The target is a bacterial phosphohistidine phosphatase: MKQLYLMRHAKSEWDDPELDDHDRPLSVRGERAAPLMADHLKGRAVQPGLILCSTARRTRDTLGFLAPVLDGVPVLFERQVYTFNPDSLFDRLRLLDDGLKTVLVVGHNPALQDLILMLTEGQAVTAARKALEDKFPTAAYAELDLDIGSWRDLATGCGRLAHFMRPRDLA

The starting design is a 78-residue minibinder: MEEDVRALVRRLARGELTEEQSADVFHALVDKFGDRRAIERLLADASERDPRAAQPISRILDHADDFLRRKRGLPYEL

Modelled complex:
């Protein structure tokens, strides 16, 4: 069994029109939300074997708040994770080393939301599943339990939504 | 749907809409077609093809609901 954890970056800043989208930092609201999510991950003893993080400033800033809680976890910053396309994430995850049981992705919507819904297709419609389908907001966090032995077996409907948390549920 | 989203993208690329107006048009499209995820997908695809629309589209994806909540007198979400 494999586990996939996913986090959308916290809310970003839009004040500087000269910044490229890739380089926009977190907003004040994002800097309030990210610590709440870090505390939540701590309380759940979240410890992935690897973090795949988008190269965007806002995802790197979000991960900066998680770093004290995810002590010692290797991080790969990859441009392929800076994507709005779920297929790009899907393809990347299929290439993961099978020695990795649990991976955290820090990325962007709609890629994250669409990927979660694709991987959990055909599962029971829980309240959490309905809420996530309605909205996967900034700084939201999901855990998927994947019924696969190898990352190459990643496929539509291979998993279930085991946990879903948003900043508004903690504030 | 695709033609409506393309029209929004053209206006965004030309700088014709404020952030709030962009959010209003987005929500009107969601209401019209009832398929938010499809509209977001089309916007995301357009963002990758047109650099001038990328920032306004990213703002819609990240912030459109904040403007709707403000219009309704609700607090912003974190």
């Amino acid at each position: 069994m494999k586990q996939l954890y996913l986090m959308r970056h916290a809310k970003s800043e839009w004040d500087d029109p000269e910044l490229d989208d890739h380089d926009r930092p977190l907003s004040v609201r994002g800097e309030r939300a990210a610590p709440l999510m870090a505390d939540h991950l701590k309380g759940r003893a979240v410890q992935p074997g690897l973090i795949l993080c988008s190269t965007a400033r806002r995802t790197r800033d979000t991960l900066g708040f998680l770093a004290p809680v995810l002590d010692g976890v290797p991080v790969l910053f990859e441009r392929q994770v800076y994507t709005f396309n779920p297929d790009s994430l899907f393809d990347r995850l299929r290439l993961l080393d099978d020695g990795l049981k649990t991976v955290l992705v820090v990325g962007h919507n709609p890629a994250l939301q669409d990927l979660i819904l694709m991987l959990t297709e055909g599962q029971a419609v829980t309240a959490a599943r309905k809420a996530l389908e309605d909205k996967f907001p900034t700084a939201a966090y999901a855990e998927l339990d994947l019924d696969i032995g190898s990352w190459r077996d990643l496929a539509t409907g291979c998993g279930r939504l085991a946990h879903f948390m948003r900043p508004r549920d903690l504030a | 749907m695709e033609e409506d989203v393309r029209a929004l993208v053209r206006r965004l690329a030309r700088g014709e809409l404020t952030e709030e107006q962009s959010a209003d048009v987005f929500h009107a499209l969601v209401d019209k077609f009832g398929d938010r995820r499809a509209i977001e997908r089309l916007l995301a695809d357009a963002s990758e093809r047109d650099p001038r629309a990328a920032q306004p589209i990213s703002r819609i994806l990240d912030h459109a609901d904040d403007f709707l909540r403000r219009k309704r007198g609700l607090p912003y979400e974190l």

The site combines the target's aromatic Trp14 and Phe84 with charged residues, including Arg8, Arg24 and Lys135. The binder meets it with helices 3 and 4 and a tail loop. All structures and binding changes here are computed, not measured. Each step alters the working design, the best so far, and is compared with it.

Would you expect swapping the binder's Leu61 to Phe to loosen its hold?

No, the predicted hold is much tighter, and the swap is kept. This helix 4 position retains its backbone hydrogen bond to the target's Arg8, while the new ring rests against target Phe84 and Pro110. Better coverage of that nonpolar patch probably helps, although contacts also shift elsewhere.

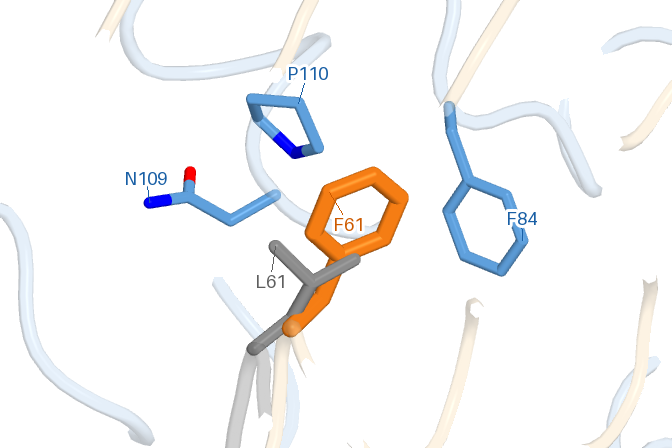
Leu61 to Phe, old side chain gray and new orange, with target Phe84, Asn109 and Pro110 in blue. Here and below, any dashes link polar atoms that lie close in one sampled model; the text goes by what most predictions agree on, which may be fewer bonds.

True or false: combining Arg41 to Asn, Gln55 to His and Tyr76 to Thr improves binding?

False, predicted binding is far weaker, with no reliable placement on the target. Beforehand, Arg41 pairs with target Asp87, Gln55 hydrogen-bonds to the backbone of target Leu19, and Tyr76 lies against target Arg29. No single swap can be blamed.

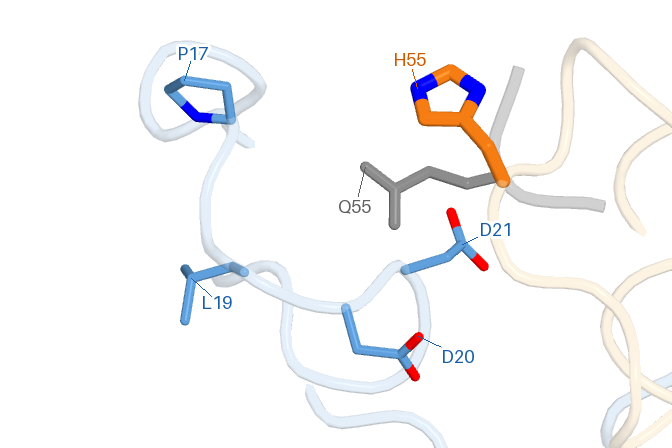
Gln55 to His, overlaid on the earlier pose, near target Leu19 and Asp21.

Which way does affinity move with Arg41 to Glu, Asp45 to His and Asp62 to Gly?

Sharply downward in the prediction, and no convincing complex forms. Glu41 would bring a like charge toward target Asp87, His45 replaces a hydrogen-bond partner of target Asn85, and Gly62 cannot make salt bridges to target Arg8, Arg24 and Arg58. Any of these could contribute.

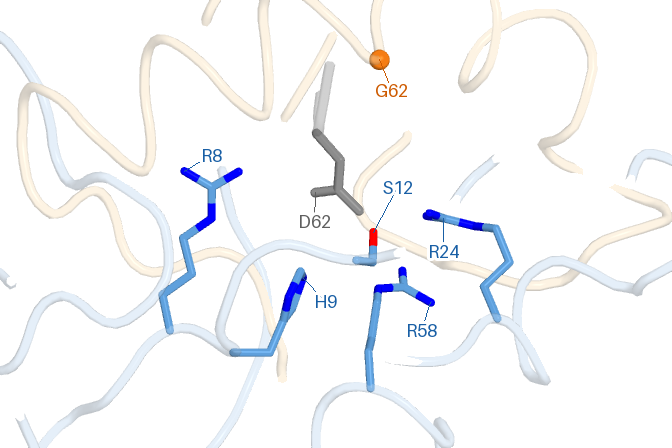
Asp62 to Gly, overlaid on the earlier pose, near target Arg8, Arg24 and Arg58.

Does Glu19 to Ala make a stronger binder?

No, it is predicted to be far weaker, and its position on the target becomes uncertain. Glu19, on helix 2, leans against target Trp14. Shortening it might remove that support, but this contact hardly explains so large a drop.

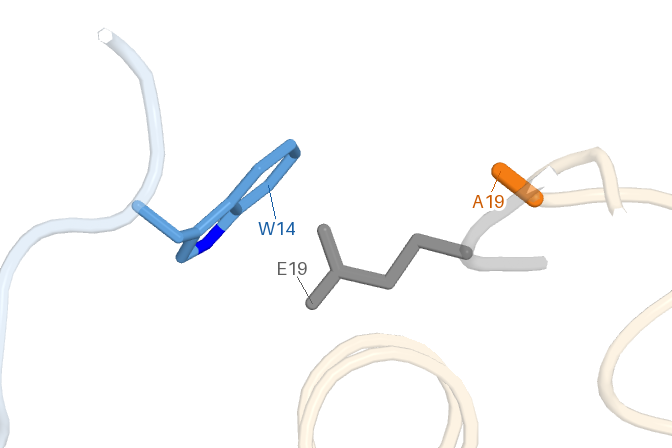
Glu19 to Ala, overlaid on the earlier pose, beside target Trp14.

Which binds more strongly, the Phe61 to Arg variant or the working design?

The working design, by a wide computed margin. The variant finds no dependable fit. It trades the ring against target Phe84 and Pro110 for a positive charge, which probably suits neither that nonpolar patch nor the target's nearby arginines.

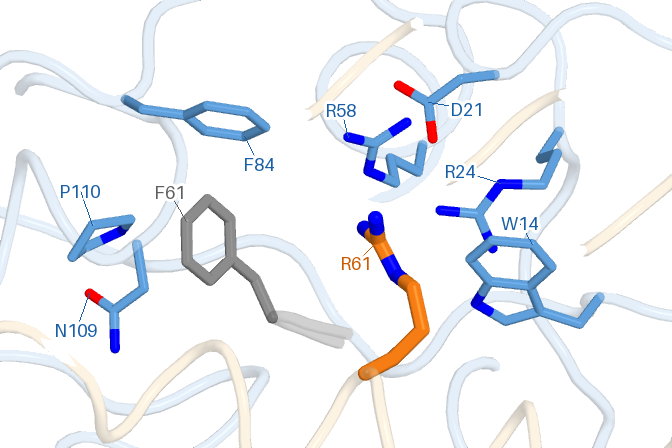
Phe61 to Arg among target Arg24, Arg58, Phe84 and Pro110.

Would you expect Glu19 to Ala, Gln21 to Glu and Tyr76 to Leu together to loosen the hold?

Yes, the modelled hold loosens greatly, leaving no trustworthy arrangement. Beforehand, Glu19 touches target Trp14, Tyr76 touches target Arg29, and Gln21 has no steady partner. Ala19 alone already causes a large drop in this background, so the other swaps are hard to judge.

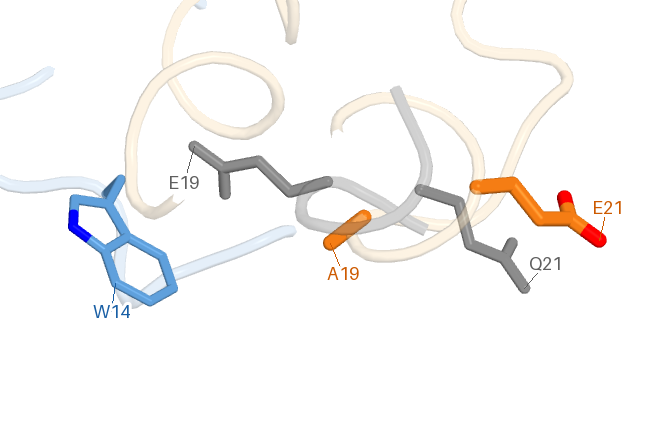
Gln21 to Glu and Glu19 to Ala, overlaid on the earlier pose, with target Trp14.

True or false: Gln55 to Asn outperforms the working design?

False, it is expected to bind far more weakly and cannot be placed with confidence. From helix 4, Gln55 reaches the target's Leu19 backbone and Asp21. Asparagine keeps the amide but is one carbon shorter, so it may fall short.

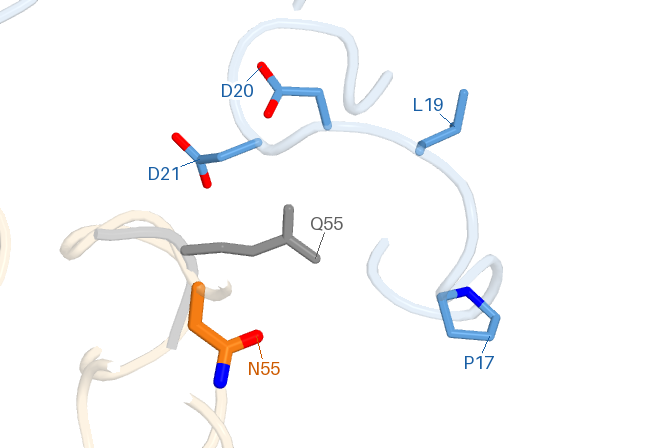
Gln55 to Asn, overlaid on the earlier pose, near target Leu19 and Asp21.

In which direction does Glu77 to Leu shift affinity?

Predicted affinity drops. In the tail, Glu77 forms salt bridges with target Lys135 and Arg168, whereas leucine finds no lasting contact. Neighbouring Tyr76 also leaves target Arg29, suggesting that the charge anchors this stretch.

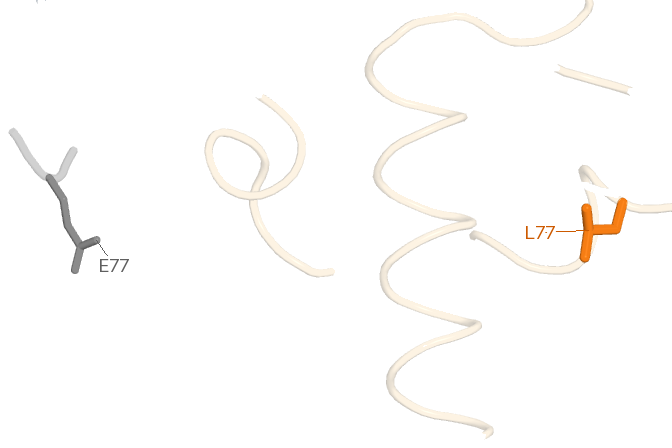
Glu77 to Leu, with the old binder overlaid on the new pose and no target residue close enough to draw.

Is the Asp45 to Gln variant a stronger binder?

No, it is computed to be about equivalent and is not kept. Helix 3 loses the hydrogen bond from Asp45 to target Asn85 and the salt bridge from Arg41 to target Asp87. The binder's Glu48 now touches Asn85, perhaps compensating.

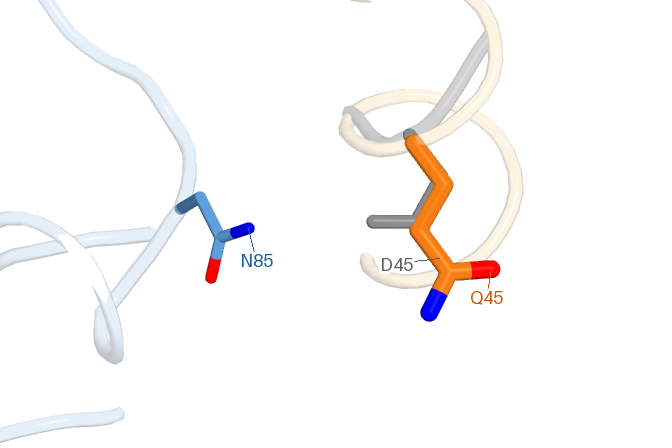
Asp45 to Gln beside target Asn85.

How does a variant with Glu40 to Gln, Phe61 to Leu and His63 to Asp rank against the working design?

Far lower in predicted binding. Yet Gln40 still touches target Pro110, Leu61 retains the ring's partners, and Asp63 stays against target Trp14 while gaining a salt bridge to target Lys11. The contacts do not explain the loss.

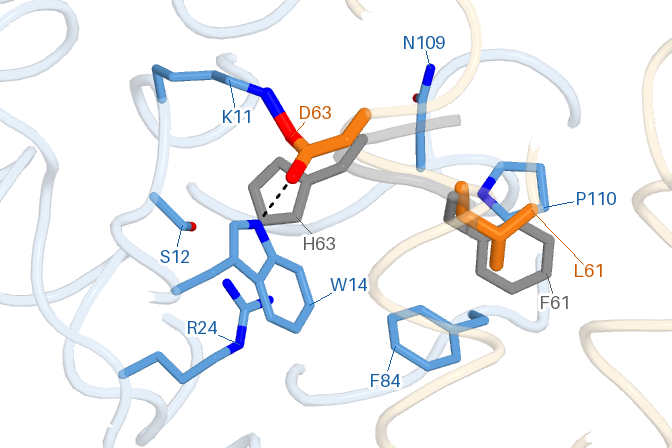
Phe61 to Leu and His63 to Asp, with target Lys11, Trp14, Phe84 and Pro110.

Would you expect Ala54 to Phe to loosen the hold?

No, the predicted hold tightens, and the swap joins the working design. Alanine at this helix 4 position makes no steady contact, while phenylalanine reaches target Asp21, Tyr82 and Phe84. The ring plausibly fills unused space beside the target's aromatic side chains.

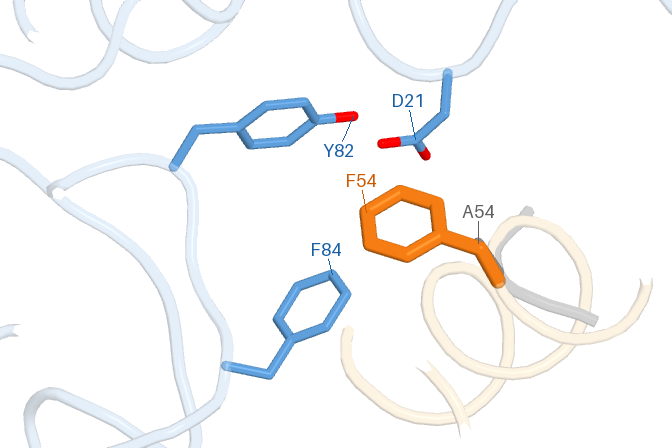
Ala54 to Phe with target Asp21, Tyr82 and Phe84.

True or false: combining Glu19 to Ala, Ser47 to Ala and Tyr76 to Leu improves binding?

True, modelled binding improves, and all three are kept. Ala19 and Ala47 settle against target Trp14 and Phe84 respectively, which their polar predecessors only graze, and Leu76 stays against target Arg29. Small nonpolar groups may suit those rings, though no swap can be credited alone. The earlier losses with Ala19 suggest that its effect depends on the surrounding sequence.

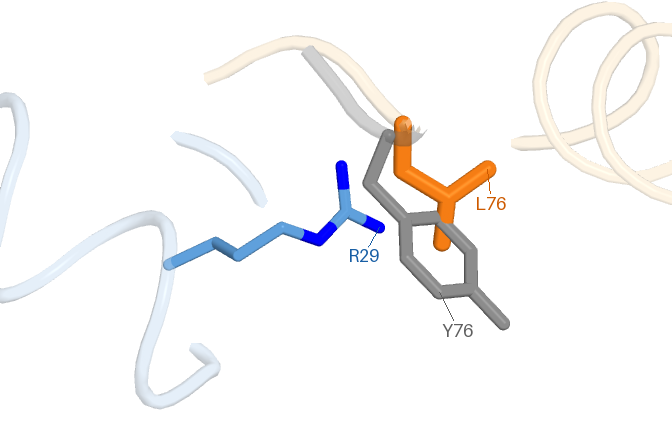
Tyr76 to Leu beside target Arg29.

Which way does Glu48 to Asn move affinity?

Neither way appreciably, by prediction, so Glu48 stays. Its hydrogen bond from helix 3 to target Thr83 gives way to a glancing contact with target Asn85, suggesting that the bond adds little.

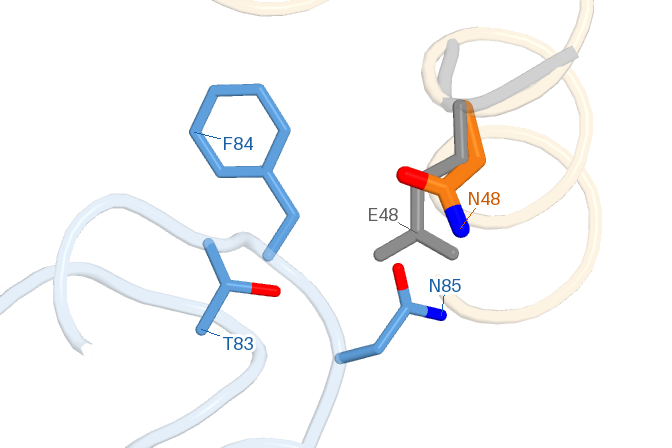
Glu48 to Asn near target Thr83, Phe84 and Asn85.

Do Glu48 to Ala, Arg59 to Ile and Phe61 to Met make a stronger binder?

No, computed binding is about the same, and none is kept. Ala48 loses the bond to target Thr83, Ile59 still lies against target Trp14, and Met61 touches target Pro110 but not Phe84. Flexible, nonpolar methionine may be an adequate substitute for the ring in this combination.

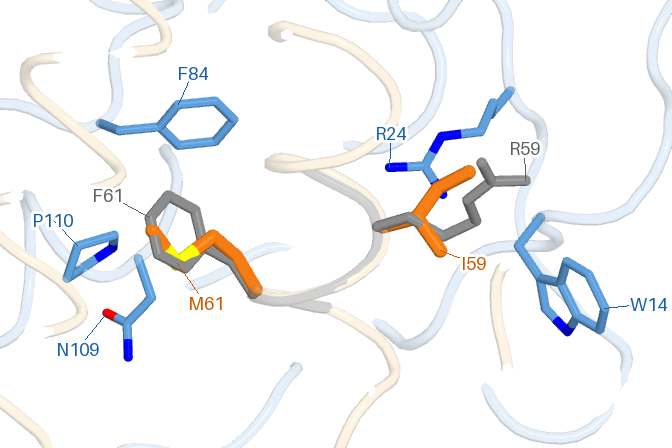
Phe61 to Met and Arg59 to Ile, with target Trp14, Phe84 and Pro110.

Which binds more strongly, the Leu78 to Ile variant or the working design?

They look equivalent in the prediction, so Leu78 remains. Isoleucine keeps contact with target Ala33 and Pro167 but loses target Arg29, Arg32 and a backbone hydrogen bond to target Thr138. The tail's tip seems tolerant of this change in shape.

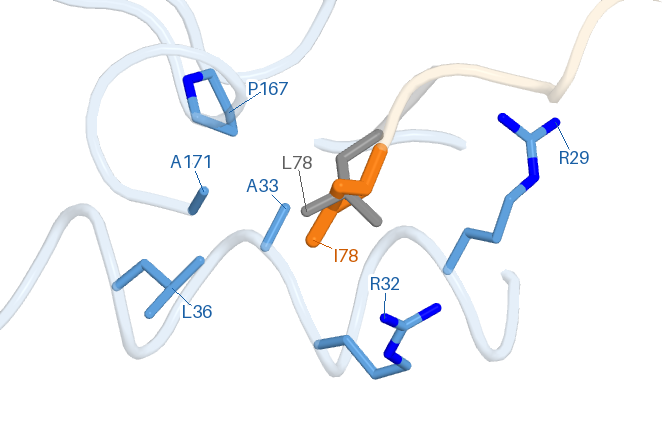
Leu78 to Ile among target Arg29, Arg32, Ala33 and Pro167.

Would you expect Ser58 to Asn to loosen the hold?

Yes, the predicted hold loosens. On helix 4, Ser58 hydrogen-bonds to target Asp21, Arg24 and Arg58, and asparagine keeps only the first of these bonds. The binder's Asp62 also loses its salt bridges to those arginines, so the larger side chain may disturb a shared network.

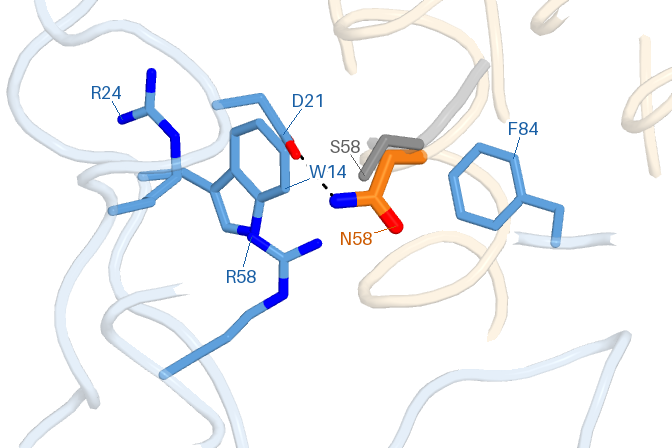
Ser58 to Asn with target Trp14, Asp21, Arg24 and Arg58.

True or false: Asp62 to Ser outperforms the working design?

False, modelled binding is far weaker. Serine hydrogen-bonds to target Trp14 but gives up the salt bridges from helix 4 to target Arg8, Arg24 and Arg58. That positive cluster appears to need a negative partner.

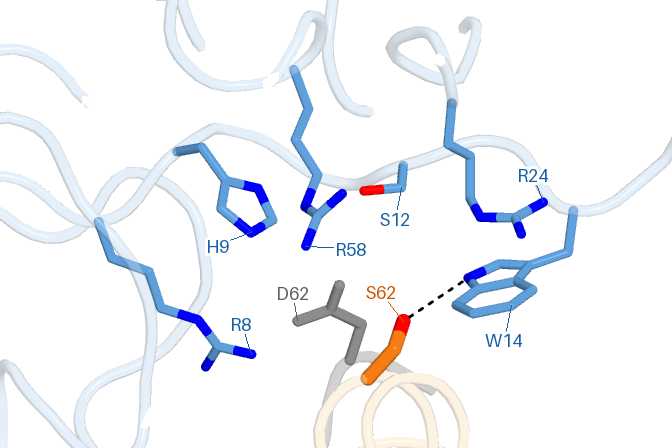
Asp62 to Ser with target Arg8, Trp14, Arg24 and Arg58.

Where does affinity go with Ala19 to Asn, Ser58 to Gly and Glu77 to Asp?

It is predicted to fall. Asn19 only brushes target Trp14, and Gly58 loses serine's hydrogen bonds, while Asp77 preserves the salt bridges to target Lys135 and Arg168. The first two swaps are likelier causes, but neither is tested alone.

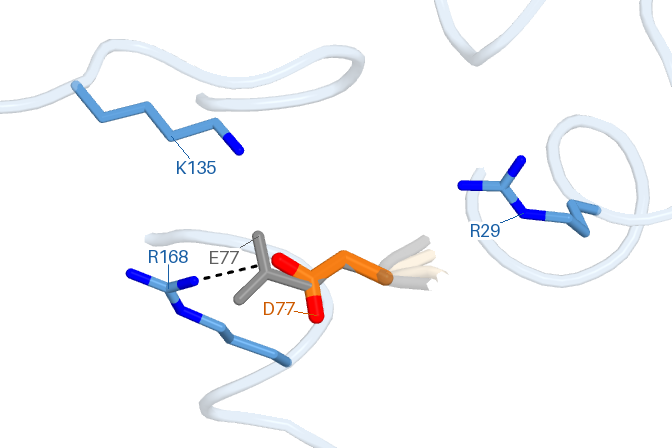
Glu77 to Asp with target Arg29, Lys135 and Arg168.

The best design overall, predicted to bind far better than the start, carries Glu19 to Ala, Ser47 to Ala, Ala54 to Phe, Leu61 to Phe and Tyr76 to Leu: MEEDVRALVRRLARGELTAEQSADVFHALVDKFGDRRAIERLLADAAERDPRAFQPISRIFDHADDFLRRKRGLPLEL

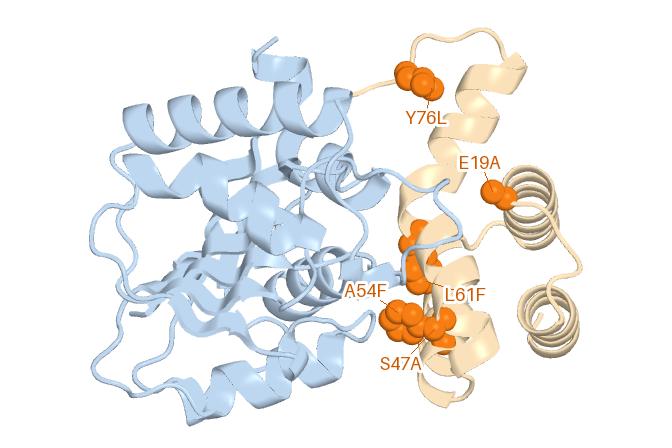
The final complex, target pale blue and binder pale orange, with side chains that differ from the start as orange spheres.

What does this target want from a binder?

The predictions favor a helix 4 that offers both charge and nonpolar bulk: acidic Asp62 and small, hydrogen-bonding Ser58 facing the target's arginine cluster, with Phe54 and Phe61 against target Phe84. They also favor Gln55 and an acid at position 77 for the target's Lys135 and Arg168. Ala19, Ala47 and Leu76 are favored as a set, while binder positions 45, 48 and 78 tolerate the swaps tried. The predictions argue against removing the charge at 62 or 77, shortening Gln55, enlarging Ser58 or placing arginine at 61.